Mutating a minibinder against CheD

The target is the probable chemoreceptor glutamine deamidase CheD from a Candidatus Bathyarchaeota archaeon.

Target sequence: MADAKIENKSLWLVTNVGSCIALCMYDKFNRCGGMAHIMLPKSNGNGARVLPYKYADTAVPALANAIRKMGNGKSFLIAKIAGGASMFSDIKCHLIKIGQKNIETVKEALSANNIPLVAEDVGGNHGRKIAFNVTTGTVIVRSLNGVEKKL

Starting binder: DEFEEIVRELAKRFNDPRGKELIRRARRRAGDDPETRKRAGLELIAEAFDYKVELEQRAEEKNQ

Predicted structure:
């Protein structure tokens, strides 16, 4: 959680998300990628040191730069995302809506960094298990309501 | 404040040692500053959601 893994070997990265976003980024030219587990939408300037993958606004450029450094030439990055659920719906505190904010901010950050978002499975009221193949770009999402889909 | 509201609600839902540990860690992160407390609450929500997902997966496996 609030971390990332970047690889260039045939490997499945796996994570679970509720309100967090699994950001799966894939370099189509170099066939490598990484996944970030984003917790919060914005890093903002409160004086605390920022972990780059914890926040949507910093995780997107940080993951992109890390993948570009792993490649051996021109990169063509695409992104797929999953998560952003609102699970404890019986709790009335407005902070529970963090999942929606995460979705919005990740999409804004991808657009600002010129990284196409080519697939998504976001929102809802259920958790997700995410598997990302870093060398093929395949993302498999299994919702805890039993639905499995390829992004 | 909102942090304490989140802690109270999650304490009702997670009474096991791991759930208590999530809350204890969140209190250490929160401190007294309003912005830090809000951020700690949001982090706790994210951790609790992920933990709920893990528990539900385990329950599915045992009901087969």

Every structure and binding outcome here comes from a computed prediction, not a measurement.

The first mutant carries F14->R and E43->D, and predicted affinity falls relative to the starting binder, which remains the template. F14, in a binder loop, lies against target F88, whereas arginine finds no lasting partner. On binder helix 3, the shorter D43 keeps the salt bridge to target K54 but no longer packs against it or M39. Both mutations give up nonpolar contact, so either could be responsible.

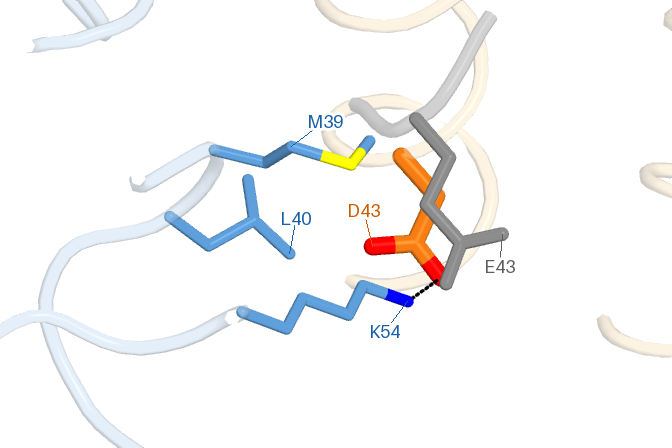
E43->D beside target M39, L40 and K54, with the old side chain gray, the new one orange and the target's residues blue. Throughout, dashed lines are the polar contacts of just the one model drawn; the text goes by what most predictions agree on, which may be fewer bonds.

With R13->Q and K52->N, the binder comes out behind in the prediction. In the template, R13 on helix 1 covers target F88 and I91 and forms a salt bridge with D90, while K52 on helix 3 lies along target M87 and F88. Shorter, neutral amides would plausibly do less, but the mutant cannot be placed reliably, so its contacts are unknown.

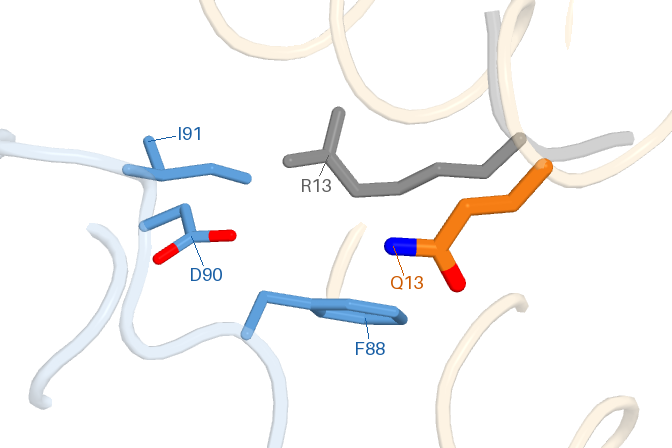
R13->Q with target F88, D90 and I91.

Next come F49->M and E60->R, both on helix 3, and predicted affinity rises. The flexible methionine retains the phenylalanine's contacts with target S19, M87 and F88, trading G18 and S86 for the hydrophobic I96. E60 only grazed target L144, and R60 sits near target R142, a pairing of like charges that hardly explains a gain. Neither mutation can be credited alone, and both enter the template.

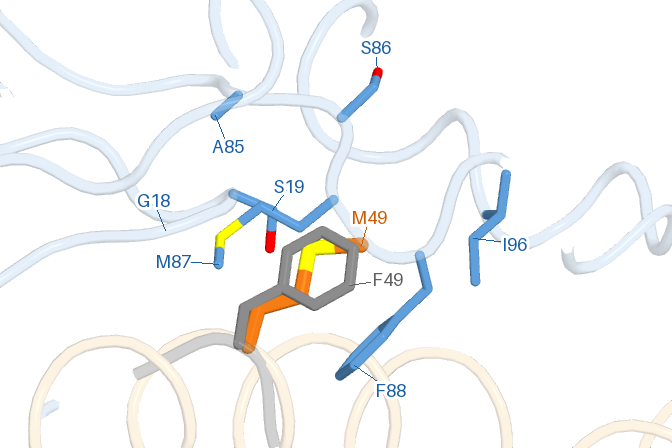
F49->M among target G18, S19, A85, S86, M87, F88 and I96.

The mutant with L10->F and A48->I comes out ahead in the prediction and becomes the new template. On helix 1, L10 reached only target F88, while the larger ring also reaches I91 and I96. On helix 3, isoleucine meets F88 as alanine did, but with more hydrocarbon to offer. Together they probably bury this hydrophobic patch more fully.

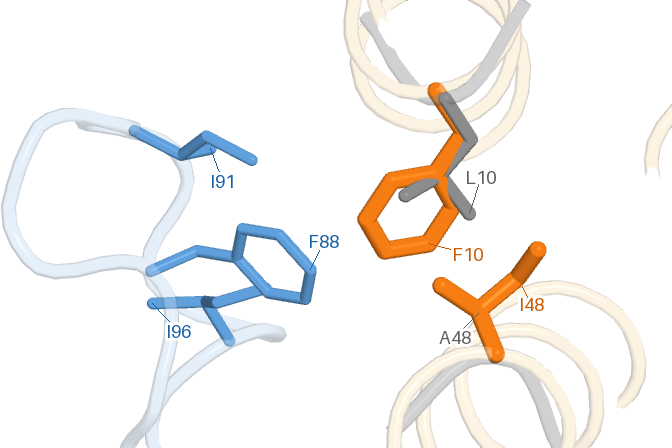
L10->F and A48->I around target F88, I91 and I96.

E2->R with R39->F leaves predicted affinity about level, and the template stays. Near the start of helix 1, R2 lies along target C93, H94 and L95 as glutamate did, but without the hydrogen bond to H94. On helix 3, F39 keeps the contact with target N44 and adds L40. The changes may cancel, or neither may matter much.

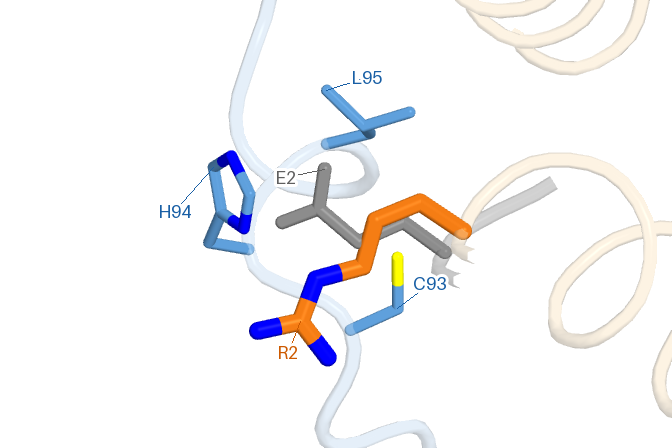
E2->R alongside target C93, H94 and L95.

Combining R13->M with E43->D sends predicted affinity sharply down. M13 still covers target F88 and I91 but has no charge to pair with D90. D43 again keeps its salt bridge to target K54 while losing the packing against K54 and M39. Both positions seem to favor a side chain that is long as well as charged, though their shares of the loss cannot be separated.

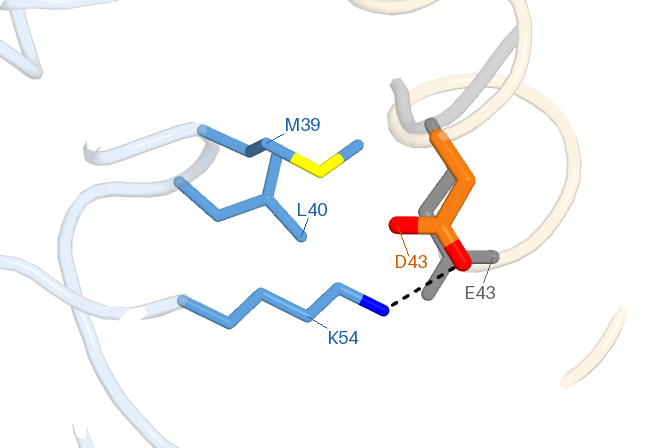
E43->D with target M39, L40 and K54.

A mutant bearing K38->W and I48->Y, both on helix 3, finishes far behind in the prediction. Tryptophan touches target L95 just as lysine did, gaining no new partner for its bulk. Tyrosine loses the hold that I48 had on target F88, and the neighboring binder M49 slips off target G18. The large rings may fit poorly, with the clearer loss of contact at position 48.

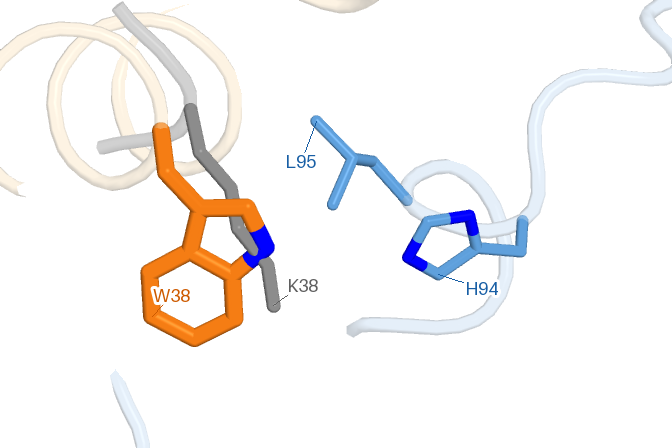
K38->W near target H94 and L95.

Predicted affinity also falls steeply with A46->Y and E56->S on helix 3. A46 touches only target M39, whereas tyrosine extends to S19, C20, L40 and G99 as well. Elsewhere, binder F10, R13 and E47 lose target I96, F88 and M1 respectively, as though the ring were wedging the partners apart. Serine, meanwhile, scarcely reaches target L144, on which E56 rested. A mutated residue can gain neighbors while the design as a whole suffers.

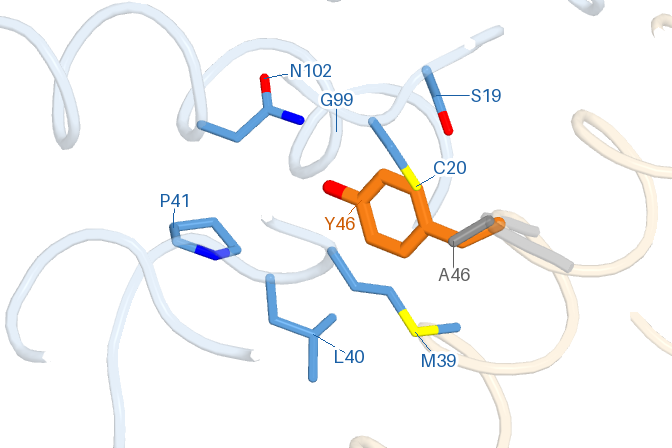
A46->Y amid target S19, C20, M39, L40, P41, G99 and N102.

E4->S and Q57->F together raise predicted affinity, and both are carried into the template. Binder position 4 makes no consistent contact before or after. Late in helix 3, Q57 only brushed target L144, but phenylalanine settles against L144, R128, K129 and R142, whose long side chains offer a ring plenty of hydrocarbon surface. Binder R60 also gains a hydrogen bond to the backbone of target S143. The contacts point to F57, although it is not tested alone.

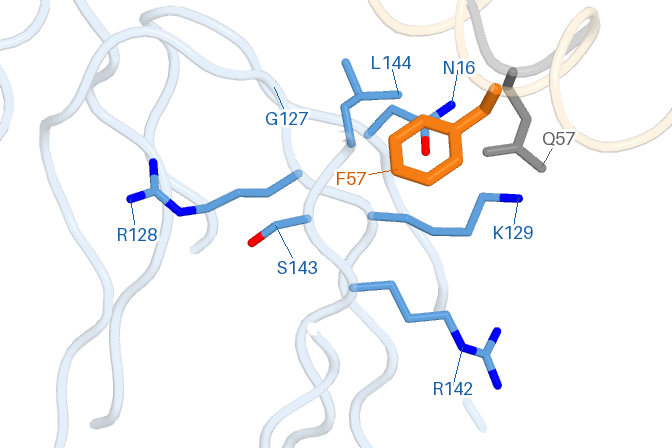
Q57->F with target N16, G127, R128, K129, R142, S143 and L144.

The prediction hardly moves for E5->L with E54->D, and neither is kept. On helix 1, E5 rests against target C93, while leucine only skims K92 and C93. On helix 3, D54 turns a glancing contact with target N16 into a hydrogen bond. Such a bond may gain little when it merely replaces bonds to water.

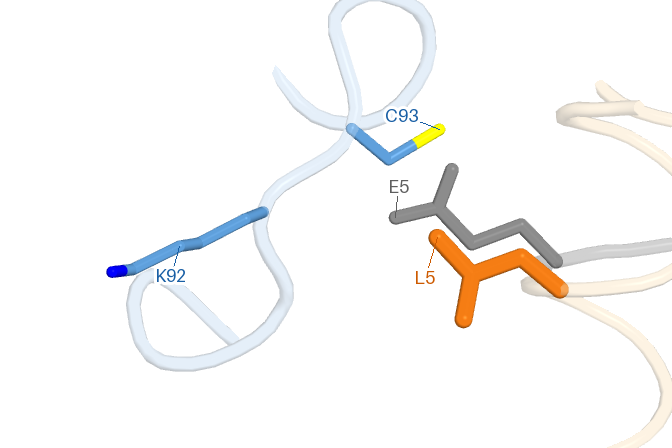
E5->L near target K92 and C93.

E2->T with R13->W puts the binder well behind the template in the prediction. Threonine loses the contacts with target C93, H94 and L95, including the hydrogen bond, and tryptophan holds none of target F88, D90 or I91. Binder I6 and F10 also lose target C93 and I96, so much of helix 1 appears to loosen.

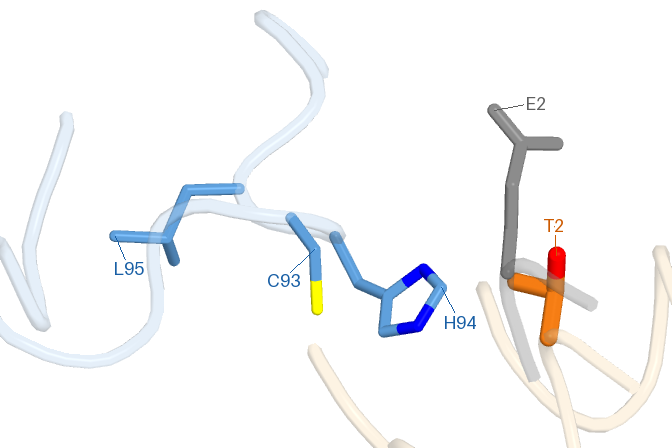
E2->T with target C93, H94 and L95.

For K38->Q and K52->T, predicted affinity is essentially unchanged, and the template stands. Q38 still touches target L95, and T52 still meets target M87 and F88. Neither lysine had a salt bridge to the target, so both seem to supply mainly a surface that suitable neutral residues can also provide.

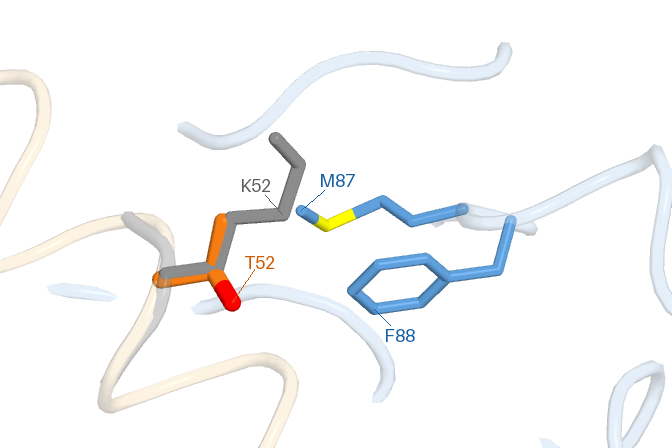
K52->T beside target M87 and F88.

Predicted affinity drops with K38->R and I45->F. Arginine lets go of target L95. In the middle of helix 3, F45 keeps the isoleucine's contacts with target L95 and I96 and adds I98, but binder F10 and M49 both lose I96. The ring may be crowding its neighbors off that residue, though the loss at position 38 could also contribute.

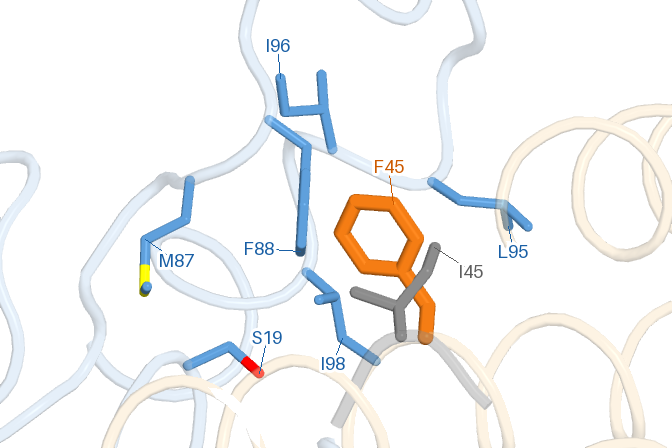
I45->F among target S19, M87, F88, L95, I96 and I98.

The pair E56->P and F57->V brings a large fall in predicted affinity. Neither new residue stays in touch with the target, so the contacts with its R128, K129, R142 and L144 at these positions go, as does the hydrogen bond from binder R60 to target S143. Proline lacks the backbone NH that a helix needs and probably distorts the end of helix 3, while valine has far less reach than phenylalanine.

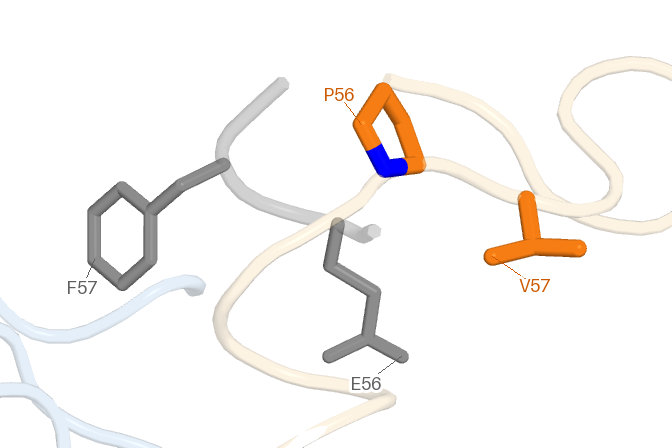
F57->V and E56->P, with the old binder laid onto the new pose and no target residue close enough to draw.

Restoring two starting residues, F10->L and M49->F, gives roughly a tie in the prediction, so the template is retained. L10 gives up target I91 and I96, and binder I48 loses target F88. F49, however, keeps all of the methionine's partners, I96 included, and adds target S86. The patch can apparently be covered in more than one way, which cautions against crediting the earlier gains to F10 or M49 alone.

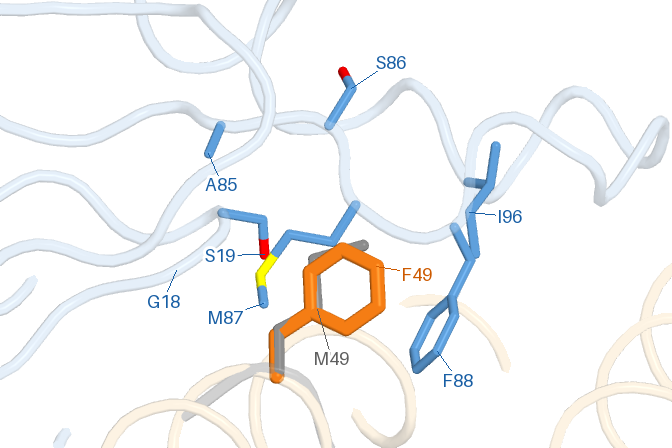
M49->F with target G18, S19, A85, S86, M87, F88 and I96.

M49->S with K62->N also comes out about even in the prediction and is not adopted. Serine touches only target G18 and M87, giving up S19, F88 and I96, while binder position 62 stays clear of the target. Binder I6 picks up target I96, and binder K52 bonds to the backbone of target M87, but other contacts disappear. The contacts do not fully explain this tolerance for a small side chain.

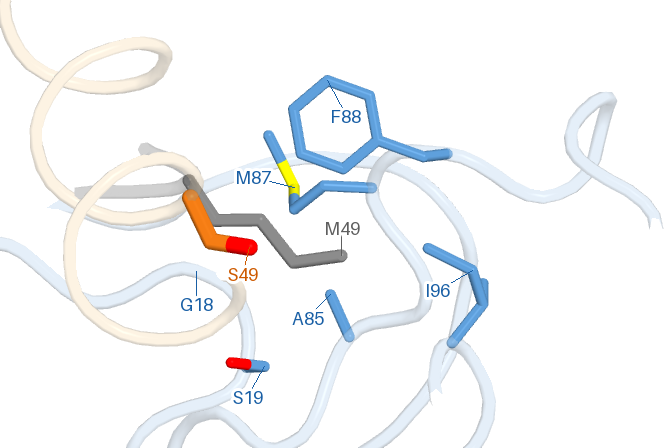
M49->S with target G18, S19, A85, M87, F88 and I96.

With L42->Q and F57->I, predicted affinity declines. On helix 3, the polar Q42 keeps target I98 but loses L95. I57 holds target K129 and L144 and adds N16, yet misses R128 and R142. As with valine, a branched side chain seems a poor substitute for the flat ring, though the lost leucine may matter too.

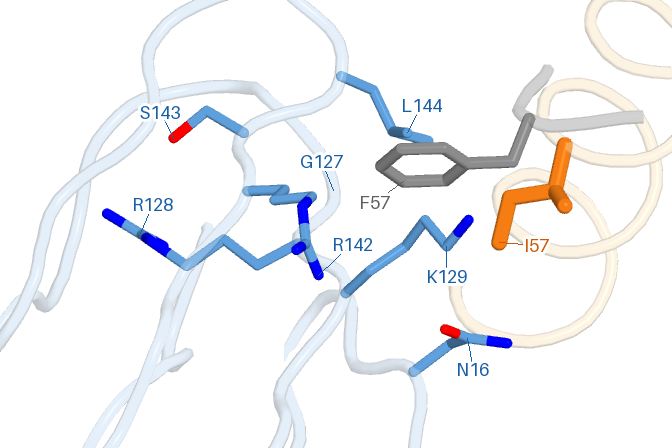
F57->I with target N16, G127, R128, K129, R142, S143 and L144.

The mutant with E9->R and E35->Y trails the template in the prediction. On helix 1, R9 touches target I91 as glutamate did, while on helix 3, Y35 makes a new hydrogen bond to target N44. Binder R13 loses I91, however, and binder F10 loses target I96. An arginine one turn from R13 might repel and displace it, but the cause is uncertain.

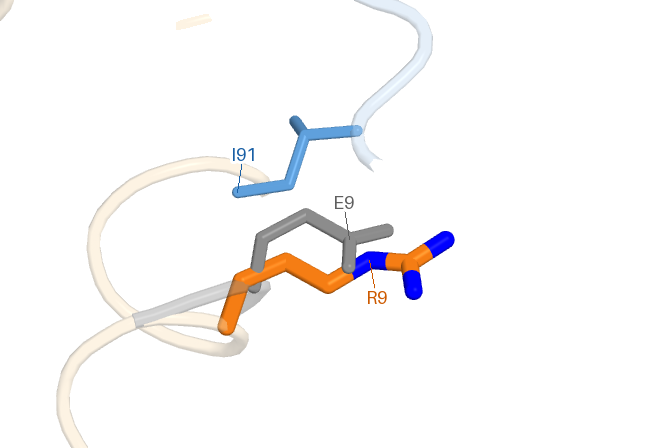
E9->R beside target I91.

F14->I and I45->N lower predicted affinity greatly. Like arginine before it, isoleucine at position 14 fails to hold target F88. N45 still touches target I96 and forms a hydrogen bond to the backbone of L95, but no longer packs against that leucine. The bond probably cannot repay the loss of hydrophobic contact at both positions.

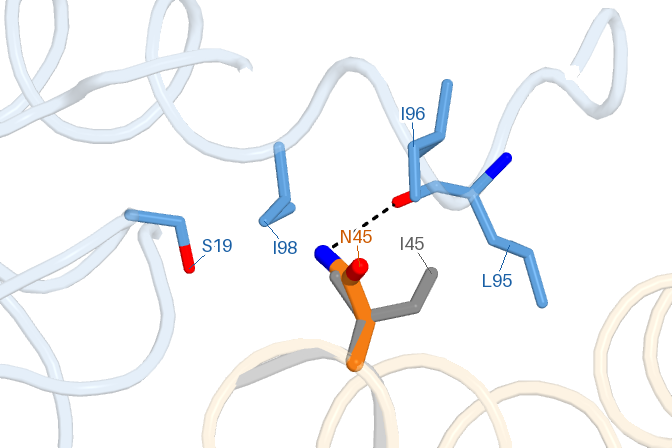
I45->N with target S19, L95, I96 and I98.

The best design is therefore the template carrying E4->S, L10->F, A48->I, F49->M, Q57->F and E60->R. It comes out far ahead of the starting binder in the prediction, with a confidently modelled interface.

Final binder: DEFSEIVREFAKRFNDPRGKELIRRARRRAGDDPETRKRAGLELIAEIMDYKVELEFRAREKNQ

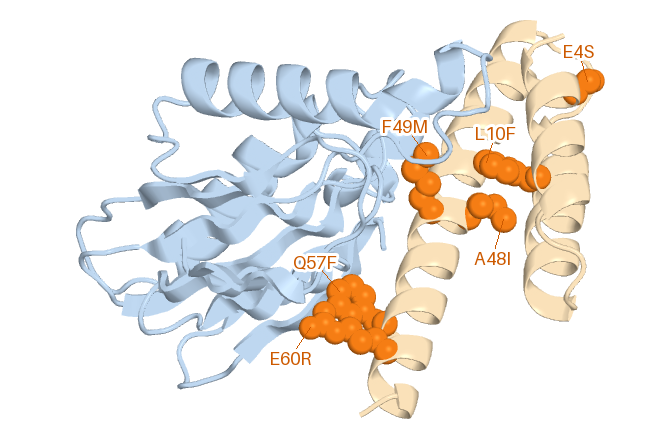
The final complex, with the target pale blue, the binder pale orange and the side chains that differ from the start as orange spheres.

The predictions favor a binder that covers the target's hydrophobic stretch of M87, F88, I91, L95, I96 and I98 with well-fitted nonpolar side chains: phenylalanine at binder position 14, leucine at 42, isoleucine at 45 and 48, and phenylalanine or leucine at 10. They also favor an aromatic ring at 57, against target R128, K129, R142 and L144. Around these patches, long charged residues both pack and pair, binder R13 with target D90 and binder E43 with target K54. Binder D50 hydrogen bonds to target H37 and the G18 backbone, but is never varied. Positions 2, 38, 49 and 52 accept some substitutions with little predicted change.

Since the mutations come in pairs, the warnings are inferences. The predictions argue against large rings at 45, 46 and 48, polar residues at 42 and 45, replacing R13 or F14, shortening E43, branched side chains at 57 and proline in helix 3. They favor extra bulk only where the target has room for it, and an added hydrogen bond is no guarantee of a gain.